Nanobody variants against Tad2 from Ligilactobacillus salivarius

The target was a Thoeris anti-defense Tad2 family protein from Ligilactobacillus salivarius, possibly a single domain of it. Its site consisted mainly of strands bearing hydrophobic side chains, bordered by loops with many polar and charged residues. All structures and outcomes described here were computed from models of the interface, and none was measured.

Target sequence: MYINQAVKKALKSRKGMTRENMDLILFPTSSDFGCILVVPYEKSDIPITSVRWNPKAEDLLADDWKAL

Starting nanobody, 126 residues: QVQLVESGGGLVQPGGSLRLSCAASGFTSSDFSKYDMGWFRQAPGQGLEAVAAIQRNGGQPLYADSVKGRFTISRDNSKNTLYLQMNSLRAEDTAVYYCAAVPIRGGSPYYAEFYWGQGTLVTVSS

A model of the two together, with the target as the first chain:
């Protein structure tokens, strides 16, 4: 699905969203945290509670988004 | 399996304090200490706001700018419990407060999911 559909679903499910082959879970919020970046436990070189996800143009245009 | 249950909400006057607790159960031994945890809130008609987050070892708490200096997140891994100390409460802090646990390893983030409590209501009113 496209990112706007994924965000709407993720806000309802409260389970986050991701892309095919993305090693991150994104959790959209209505706060100054923005989209929270969540890294699974085994990939802890990125802080699990990082905030303010910076998308690439490819991420914004992608159609392989999934709400979790 | 995993359950998160919030408690400690209620009615409080502006400038007052509350302490929220989130009791976790259904984890196997040592599994609670593998989760990063957070507090979120939602007021009627508003979006879900992140309030505070804390890493699995209790380090590096993060706070929303709106609560910085007033709220303190902490955890006790021996008791499987997450806390939020809320001081200097304001009317805009009125919301249902939720605790959440970040998913443990599932091999791929594509299939991971968060665990959520049912929420506890905090009302800040004169």
């Amino acid at each position: 699905m496209y990112i706007n559909q994924a965000v709407k679903k993720a806000l309802k499910s409260r389970k986050g969203m991701t892309r095919e082959n993305m090693d991150l879970i994104l959790f959209p919020t209505s706060s100054d945290f923005g989209c929270i970046l969540v890294v699974p436990y085994e990939k802890s070189d990125i802080p699990i509670t990082s905030v303010r996800w910076n998308p690439k143009a490819e991420d914004l245009l992608a159609d392989d988004w999934k709400a979790l | 399996q995993v359950q998160l249950v919030e408690s400690g909400g209620g009615l409080v006057q502006p400038g007052g304090s509350l302490r929220l607790s989130c009791a976790a159960s259904g984890f196997t031994s040592s599994d609670f200490s593998k989760y990063d945890m957070g507090w979120f809130r939602q007021a009627p008609g508003q979006g879900l706001e992140a309030v505070a987050a804390i890493q699995r070892n209790g380090g590096q708490p993060l706070y929303a700018d709106s609560v910085k200096g007033r709220f303190t997140i902490s955890r006790d891994n021996s008791k499987n419990t997450l806390y939020l100390q809320m001081n200097s409460l304001r009317a805009e802090d009125t919301a249902v407060y939720y605790c959440a646990a970040v998913p443990i390893r599932g091999g791929s983030p594509y299939y991971a999911e968060f665990y959520w409590g049912q929420g506890t209501l905090v009302t800040v009113s004169s």

Numbering is sequential along each chain and follows no antibody scheme. At the start, the binder's framework residues Phe40, Leu48 and Trp116 gathered around target Phe27, while its binding loops, CDR1 to CDR3, reached target residues including Val38, Tyr41 and Ile48. All mutations were in the binder, and each design was made from the running best and compared with it.

The first design combined p.Tyr110Gly and p.Phe114Tyr in CDR3. Tyr110 had only grazed the target, whereas Phe114 had rested against target Lys15, Phe27 and Val38. Predicted affinity fell. The variant could not be placed reliably, so its contacts were unknown. A hydroxyl in a hydrophobic patch or a loop loosened by glycine could have been responsible.

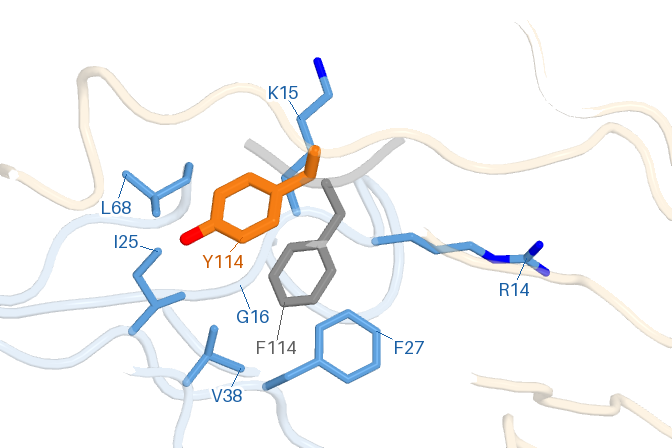
Binder p.Phe114Tyr is overlaid on the earlier pose near target Lys15, Phe27 and Val38, with the old side chain gray, the new one orange and target residues blue. Each close-up shows one of several predicted models, with close polar atoms joined by dashes; some don't hold up in repeat predictions, and the text doesn't count them.

The next design paired p.Pro109Ile with p.Phe114Tyr. Pro109, also in CDR3, had lain against target Asp23 and Pro40. The pair was predicted to be deleterious, and again no dependable binding mode emerged. Suspicion fell on the tyrosine shared with the previous design, although neither isolated it.

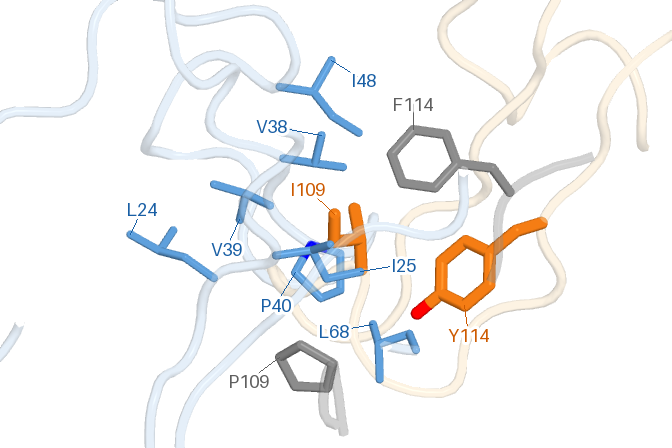
Binder p.Pro109Ile and p.Phe114Tyr are overlaid on the earlier pose near target Ile25, Val38 and Pro40.

Two CDR3 leucines came in with p.Val102Leu and p.Tyr110Leu. Val102 had contacted target Val38 and Ile48, and Tyr110 had skimmed the edge of the site. The predicted effect was neutral. Leu102 met target Thr49, and Leu110 stayed peripheral. Binder Pro103 took up contact with target Val38 as Phe114 lost it, and binder Arg105 reached target Tyr41, so gains may have offset losses.

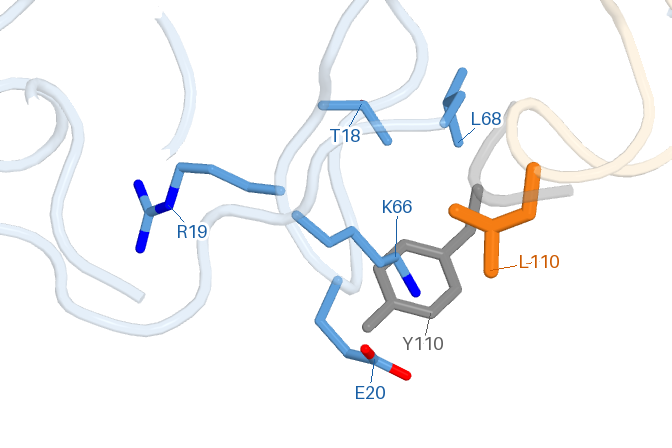
Binder p.Tyr110Leu is shown beside target Thr18, Lys66 and Leu68.

Another design joined p.Leu62Tyr in CDR2 to p.Phe114Ala. Leu62 had touched target Thr49, and Phe114 the patch around target Phe27. These mutations were expected to hurt. No trustworthy complex was available to inspect; removing the ring at 114 plausibly left a gap, but the larger residue at 62 may also have mattered.

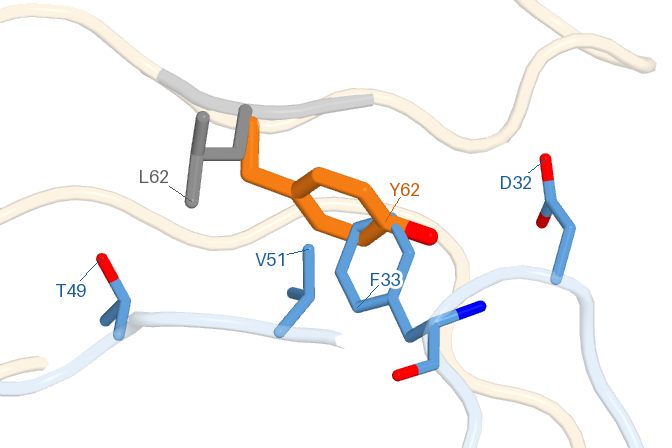
Binder p.Leu62Tyr is overlaid on the earlier pose near target Phe33, Thr49 and Val51.

The mutations p.Ala53Met and p.Pro109Ile followed. Ala53, in CDR2, had scarcely reached target Thr49, while Pro109 had met target Asp23 and Pro40. Predicted affinity rose, and both were carried forward. Met53 extended to target Phe33, Ile36 and Thr49, and Ile109 lay against target Leu68, though binder Phe114 lost target Lys15 and Val38. Methionine probably filled hydrophobic space that alanine had left open, but the credit could not be divided.

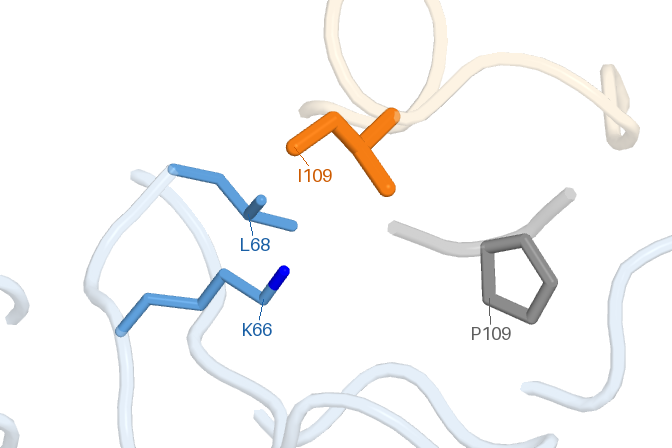
Binder p.Pro109Ile is shown near target Lys66 and Leu68, with the old binder overlaid on the new pose.

The single mutation p.Pro103Phe replaced a CDR3 proline that had brushed target Ile25 and Val38. It was predicted to be strongly beneficial and joined the running best. Phe103 itself only grazed target Ile48, which did not explain the gain. Elsewhere, binder Asp36 and Gln55 gained hydrogen bonds to the backbone of target Thr49, and binder Ala50 met target Thr29. Releasing the proline's constraint may have let the interface settle differently.

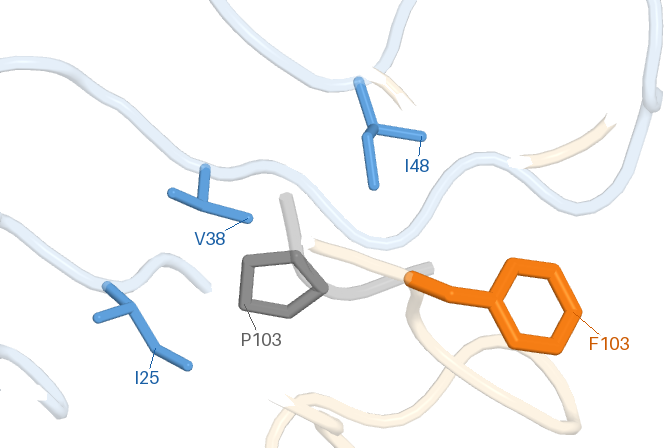
Binder p.Pro103Phe is shown with target Ile25, Val38 and Ile48.

Next came p.Asp36Ile in CDR1 with p.Met53Leu. Asp36 had hydrogen-bonded to the backbone of target Ile48 and Thr49 and to the Thr49 side chain; Met53 had touched target Phe33, Ile36 and Thr49. The combination lowered predicted affinity. Ile36 kept the packing without the hydrogen bonds, and Leu53 no longer reached target Thr49. Either loss could have accounted for the decline.

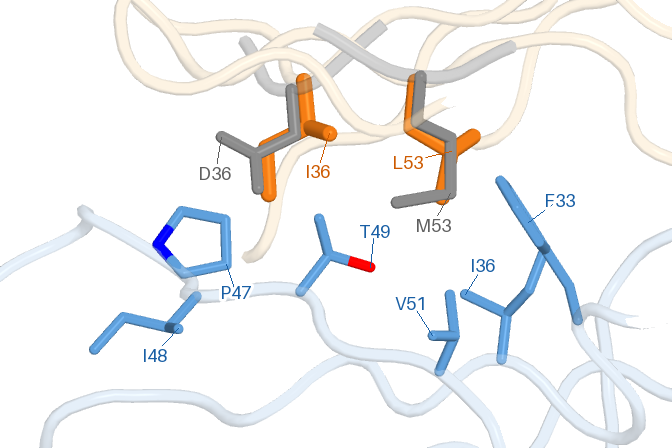
Binder p.Asp36Ile and p.Met53Leu are shown with target Phe33, Ile36, Ile48 and Thr49.

The same aspartate changed in a design carrying p.Asp36Ser and p.Arg56Tyr. Arg56, in CDR2, had hydrogen-bonded to the backbone of target Lys43 and Ile46. This pair was predicted to be neutral and was not kept. Ser36 bonded to the backbone of target Pro47, Tyr56 leaned on target Ile46 and Ile48, and binder Lys34 formed a salt bridge with target Asp45. A small polar residue may have preserved part of the aspartate's role, with the new contacts supplying the rest.

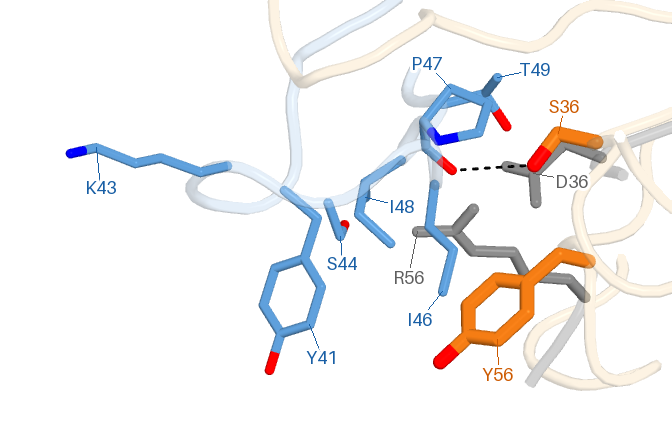
Binder p.Asp36Ser and p.Arg56Tyr are shown with target Lys43, Ile46, Pro47 and Ile48.

A further design combined p.Asp36Ile and p.Ile109Asn. In the running best, Asp36 held the target backbone at Ile48 and Thr49, and Ile109 now sat among target Thr18, Leu24, Ile25 and Pro40. Predicted affinity fell sharply. The binder shifted, with Ile36 against target Val38, Pro47 and Ile48 and Asn109 lacking any stable contact. Losing a polar anchor and a hydrophobic one together was the likely cost.

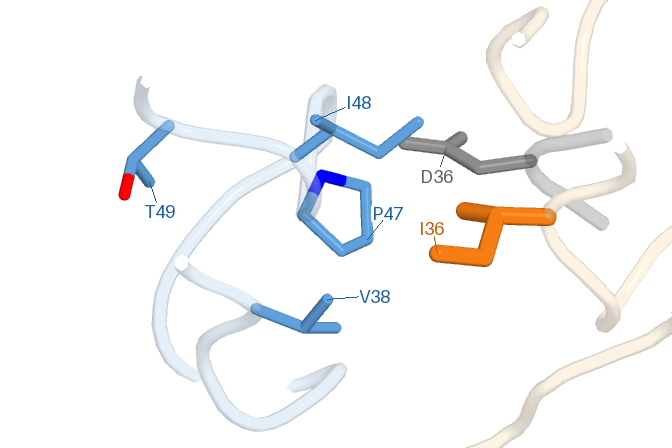
Binder p.Asp36Ile is shown with target Val38, Pro47, Ile48 and Thr49.

Those two residues, with the same prior contacts, were then replaced through p.Asp36Tyr and p.Ile109Met. The result was predicted to be strongly deleterious. The binder again moved, leaving Tyr36 only glancing off target Val39, Ser44 and Ile48, and Met109 without a consistent partner. Tyrosine was probably too long to reproduce the aspartate's bonds, and a hydrophobic residue at 109 did not suffice to hold the pose.

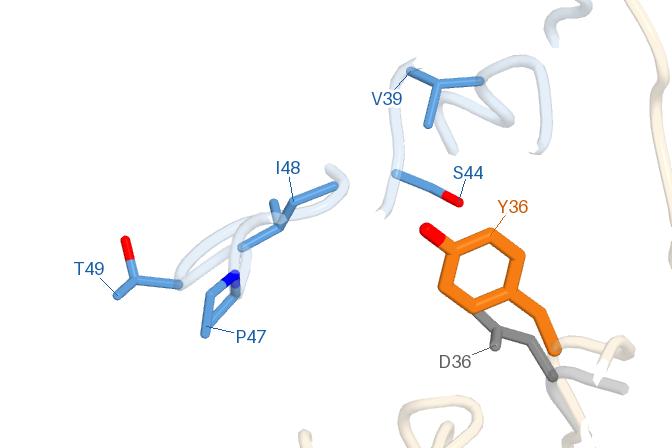
Binder p.Asp36Tyr is shown with target Val39, Ser44, Ile48 and Thr49.

On its own, p.Val102Leu altered a residue that had rested on target Val38 and Ile48. It was expected to hurt considerably. Leu102 made only faint contact with target Val38 and Thr49, and binder Ala50 lost target Thr29. Leucine's shape apparently fitted poorly here. Its earlier neutral result had come with a partner mutation and before Phe103 was beside it, suggesting that context mattered.

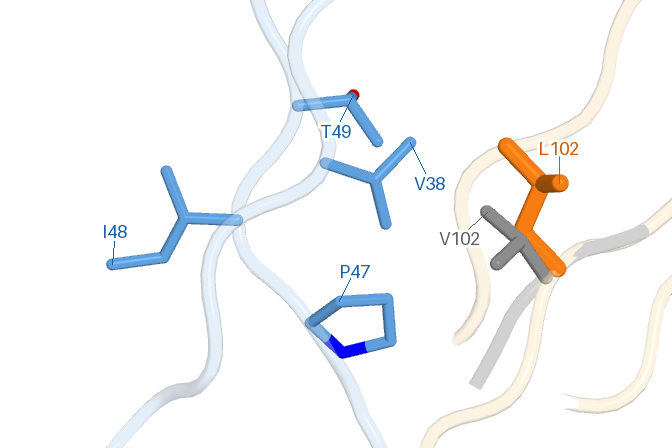
Binder p.Val102Leu is shown with target Val38, Ile48 and Thr49.

The pair p.Arg56Asp and p.Val102Trp changed that valine along with the arginine bonded to the backbone of target Lys43 and Ile46. Predicted affinity held about level, and the running best stayed. Trp102 covered target Val38 and Thr49 and hydrogen-bonded to the latter, while Asp56 hardly reached target Ile46 and binder Asp36 lost its bond to the target Thr49 backbone. The tryptophan's contacts may have compensated, which argued against a simple size limit at 102.

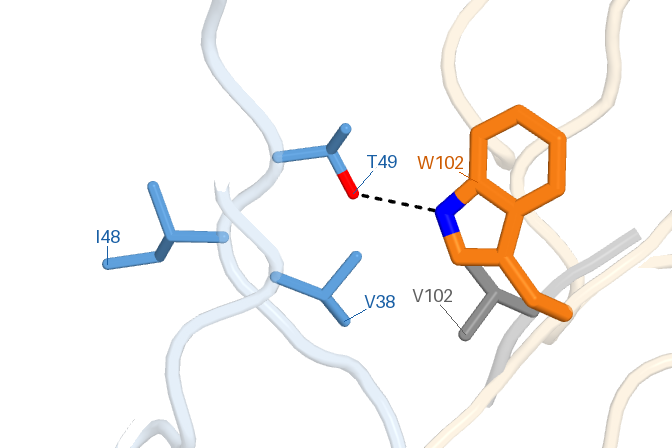
Binder p.Val102Trp is shown with target Val38, Ile48 and Thr49.

Within CDR3, p.Gly106Ile accompanied p.Ile109Val. Gly106 had lightly touched target Glu42, and Ile109 had occupied the patch around target Leu24 and Ile25. The design was predicted to be deleterious. Ile106 gained contacts with target Pro40, Glu42 and Lys43, including a backbone hydrogen bond to Glu42, but Val109 retained only target Ile25. Added contact with a charged loop perhaps could not repay the hydrophobic packing lost.

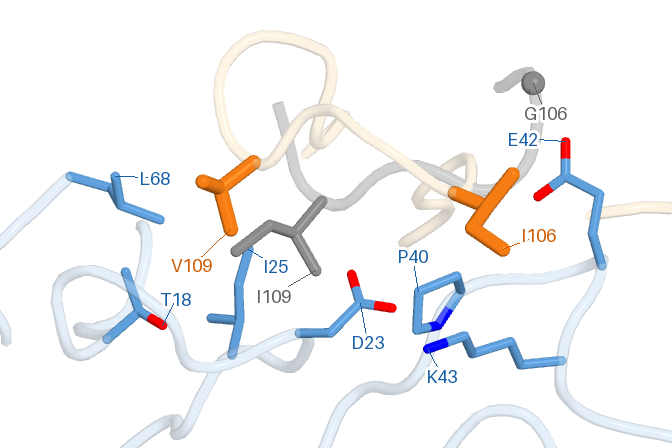
Binder p.Gly106Ile and p.Ile109Val are shown with target Ile25, Pro40, Glu42 and Lys43.

Adjacent CDR2 residues changed in p.Arg56Ile and p.Asn57Gly. Arg56 had bonded to the target loop's backbone, and Asn57 had lain against target Asp45 and Pro47. The mutations were expected to help, and both entered the running best. Ile56 nestled against target Asp45, Ile46 and Pro47, while Gly57 made no lasting contact. Binder Gln55 added a hydrogen bond to target Thr49, and binder Ile104 met target Ile48. Glycine may have let the loop seat the isoleucine, though neither was tested alone.

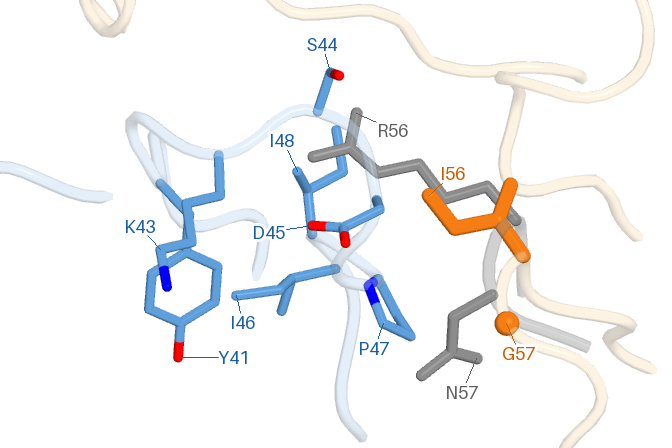
Binder p.Arg56Ile and p.Asn57Gly are shown with target Asp45, Ile46 and Pro47.

The mutation p.Phe114Trp enlarged a ring that by then contacted target Lys15, Ile25 and Val38. Predicted affinity dropped. Trp114 kept target Lys15 and Val38 but exchanged Ile25 for Phe27. As the sole change, it suggested that this patch suited the size and shape of phenylalanine better than a larger aromatic.

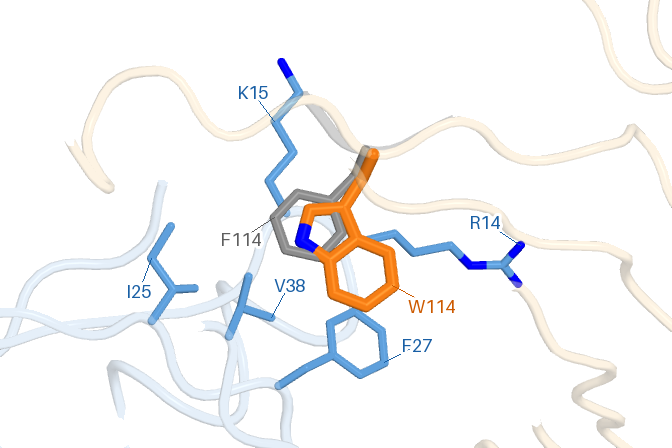
Binder p.Phe114Trp is shown with target Lys15, Ile25, Phe27 and Val38.

Branched aliphatic residues arrived with p.Asp36Leu and p.Phe114Ile. Asp36 had bonded to target Ile48 and Thr49, and Phe114 had covered target Ile25 and Val38. A large fall in predicted affinity followed, and the binder's placement became uncertain. Removing the hydrogen bonds and the aromatic ring together probably weakened separate parts of the interface.

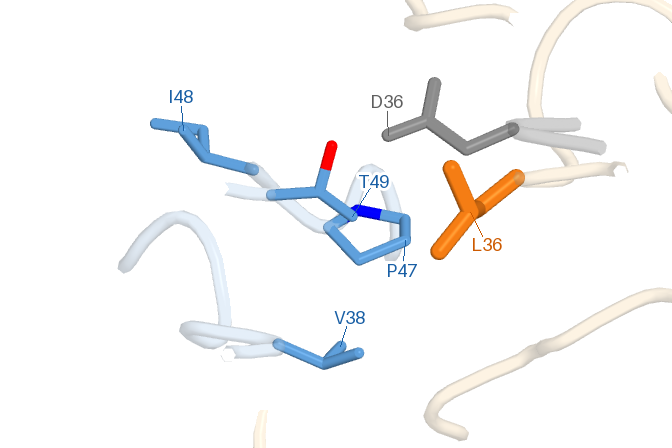
Binder p.Asp36Leu is shown with target Val38, Pro47, Ile48 and Thr49.

In another design, p.Gln55Leu accompanied p.Phe114Gln. Gln55, in CDR2, had touched target Pro47 and bonded to both backbone and side chain of target Thr49, while Phe114 had occupied its largely nonpolar patch. The pair was expected to hurt badly, and no reliable arrangement was found. Each mutation reversed the polarity of a contact residue, a plausible cause that could not be assigned to either alone.

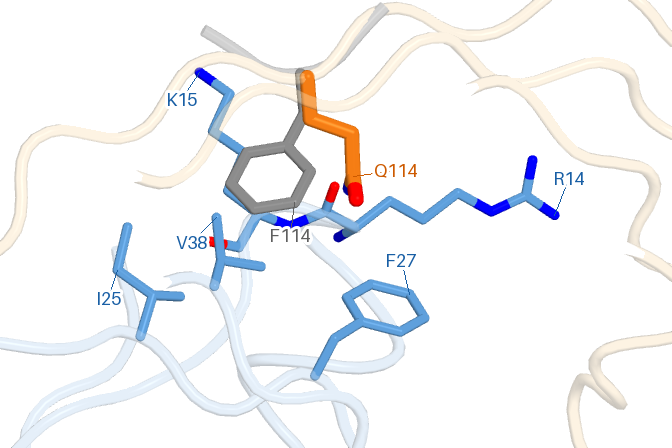
Binder p.Phe114Gln is overlaid on the earlier pose near target Lys15, Ile25 and Val38.

The best design overall carried p.Ala53Met, p.Arg56Ile, p.Asn57Gly, p.Pro103Phe and p.Pro109Ile. Its predicted affinity was far above that of the start, and its interface was modelled with confidence.

Final sequence: QVQLVESGGGLVQPGGSLRLSCAASGFTSSDFSKYDMGWFRQAPGQGLEAVAMIQIGGGQPLYADSVKGRFTISRDNSKNTLYLQMNSLRAEDTAVYYCAAVFIRGGSIYYAEFYWGQGTLVTVSS

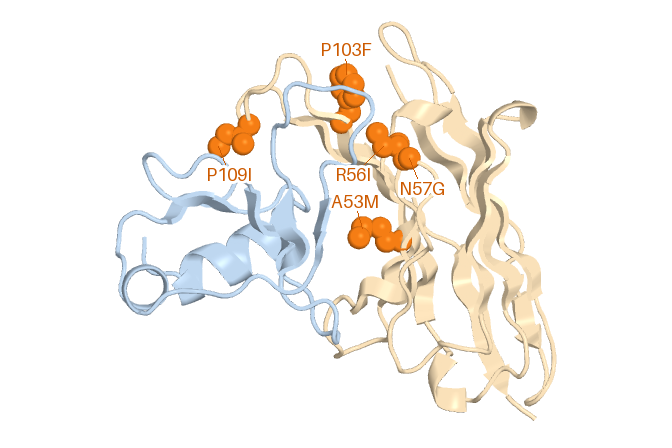
The final complex is shown with the target pale blue, the binder pale orange and side chains that differ from the start as orange spheres.

For this target, the predictions favored a binder with polar partners for target Ile48 and Thr49, supplied by Asp36 and Gln55, amid hydrophobic packing. They favored binder Phe114 against target Lys15, Ile25 and Val38, Ile109 near target Leu24 and Pro40, and Val102 on target Ile48. Binder Met53 and the Ile56 and Gly57 pair were supported only in combinations, whereas Phe103 helped alone, apparently indirectly. The binder's framework contacts, including Phe40, Leu48 and Trp116 around target Phe27, persisted but were never varied.

The predictions argued against replacing binder Phe114 and against leucine at 102 beside Phe103. On the weaker evidence of paired mutations, they also disfavored hydrophobic or bulky residues at binder position 36, leucine at 55, and asparagine, methionine or valine in place of Ile109.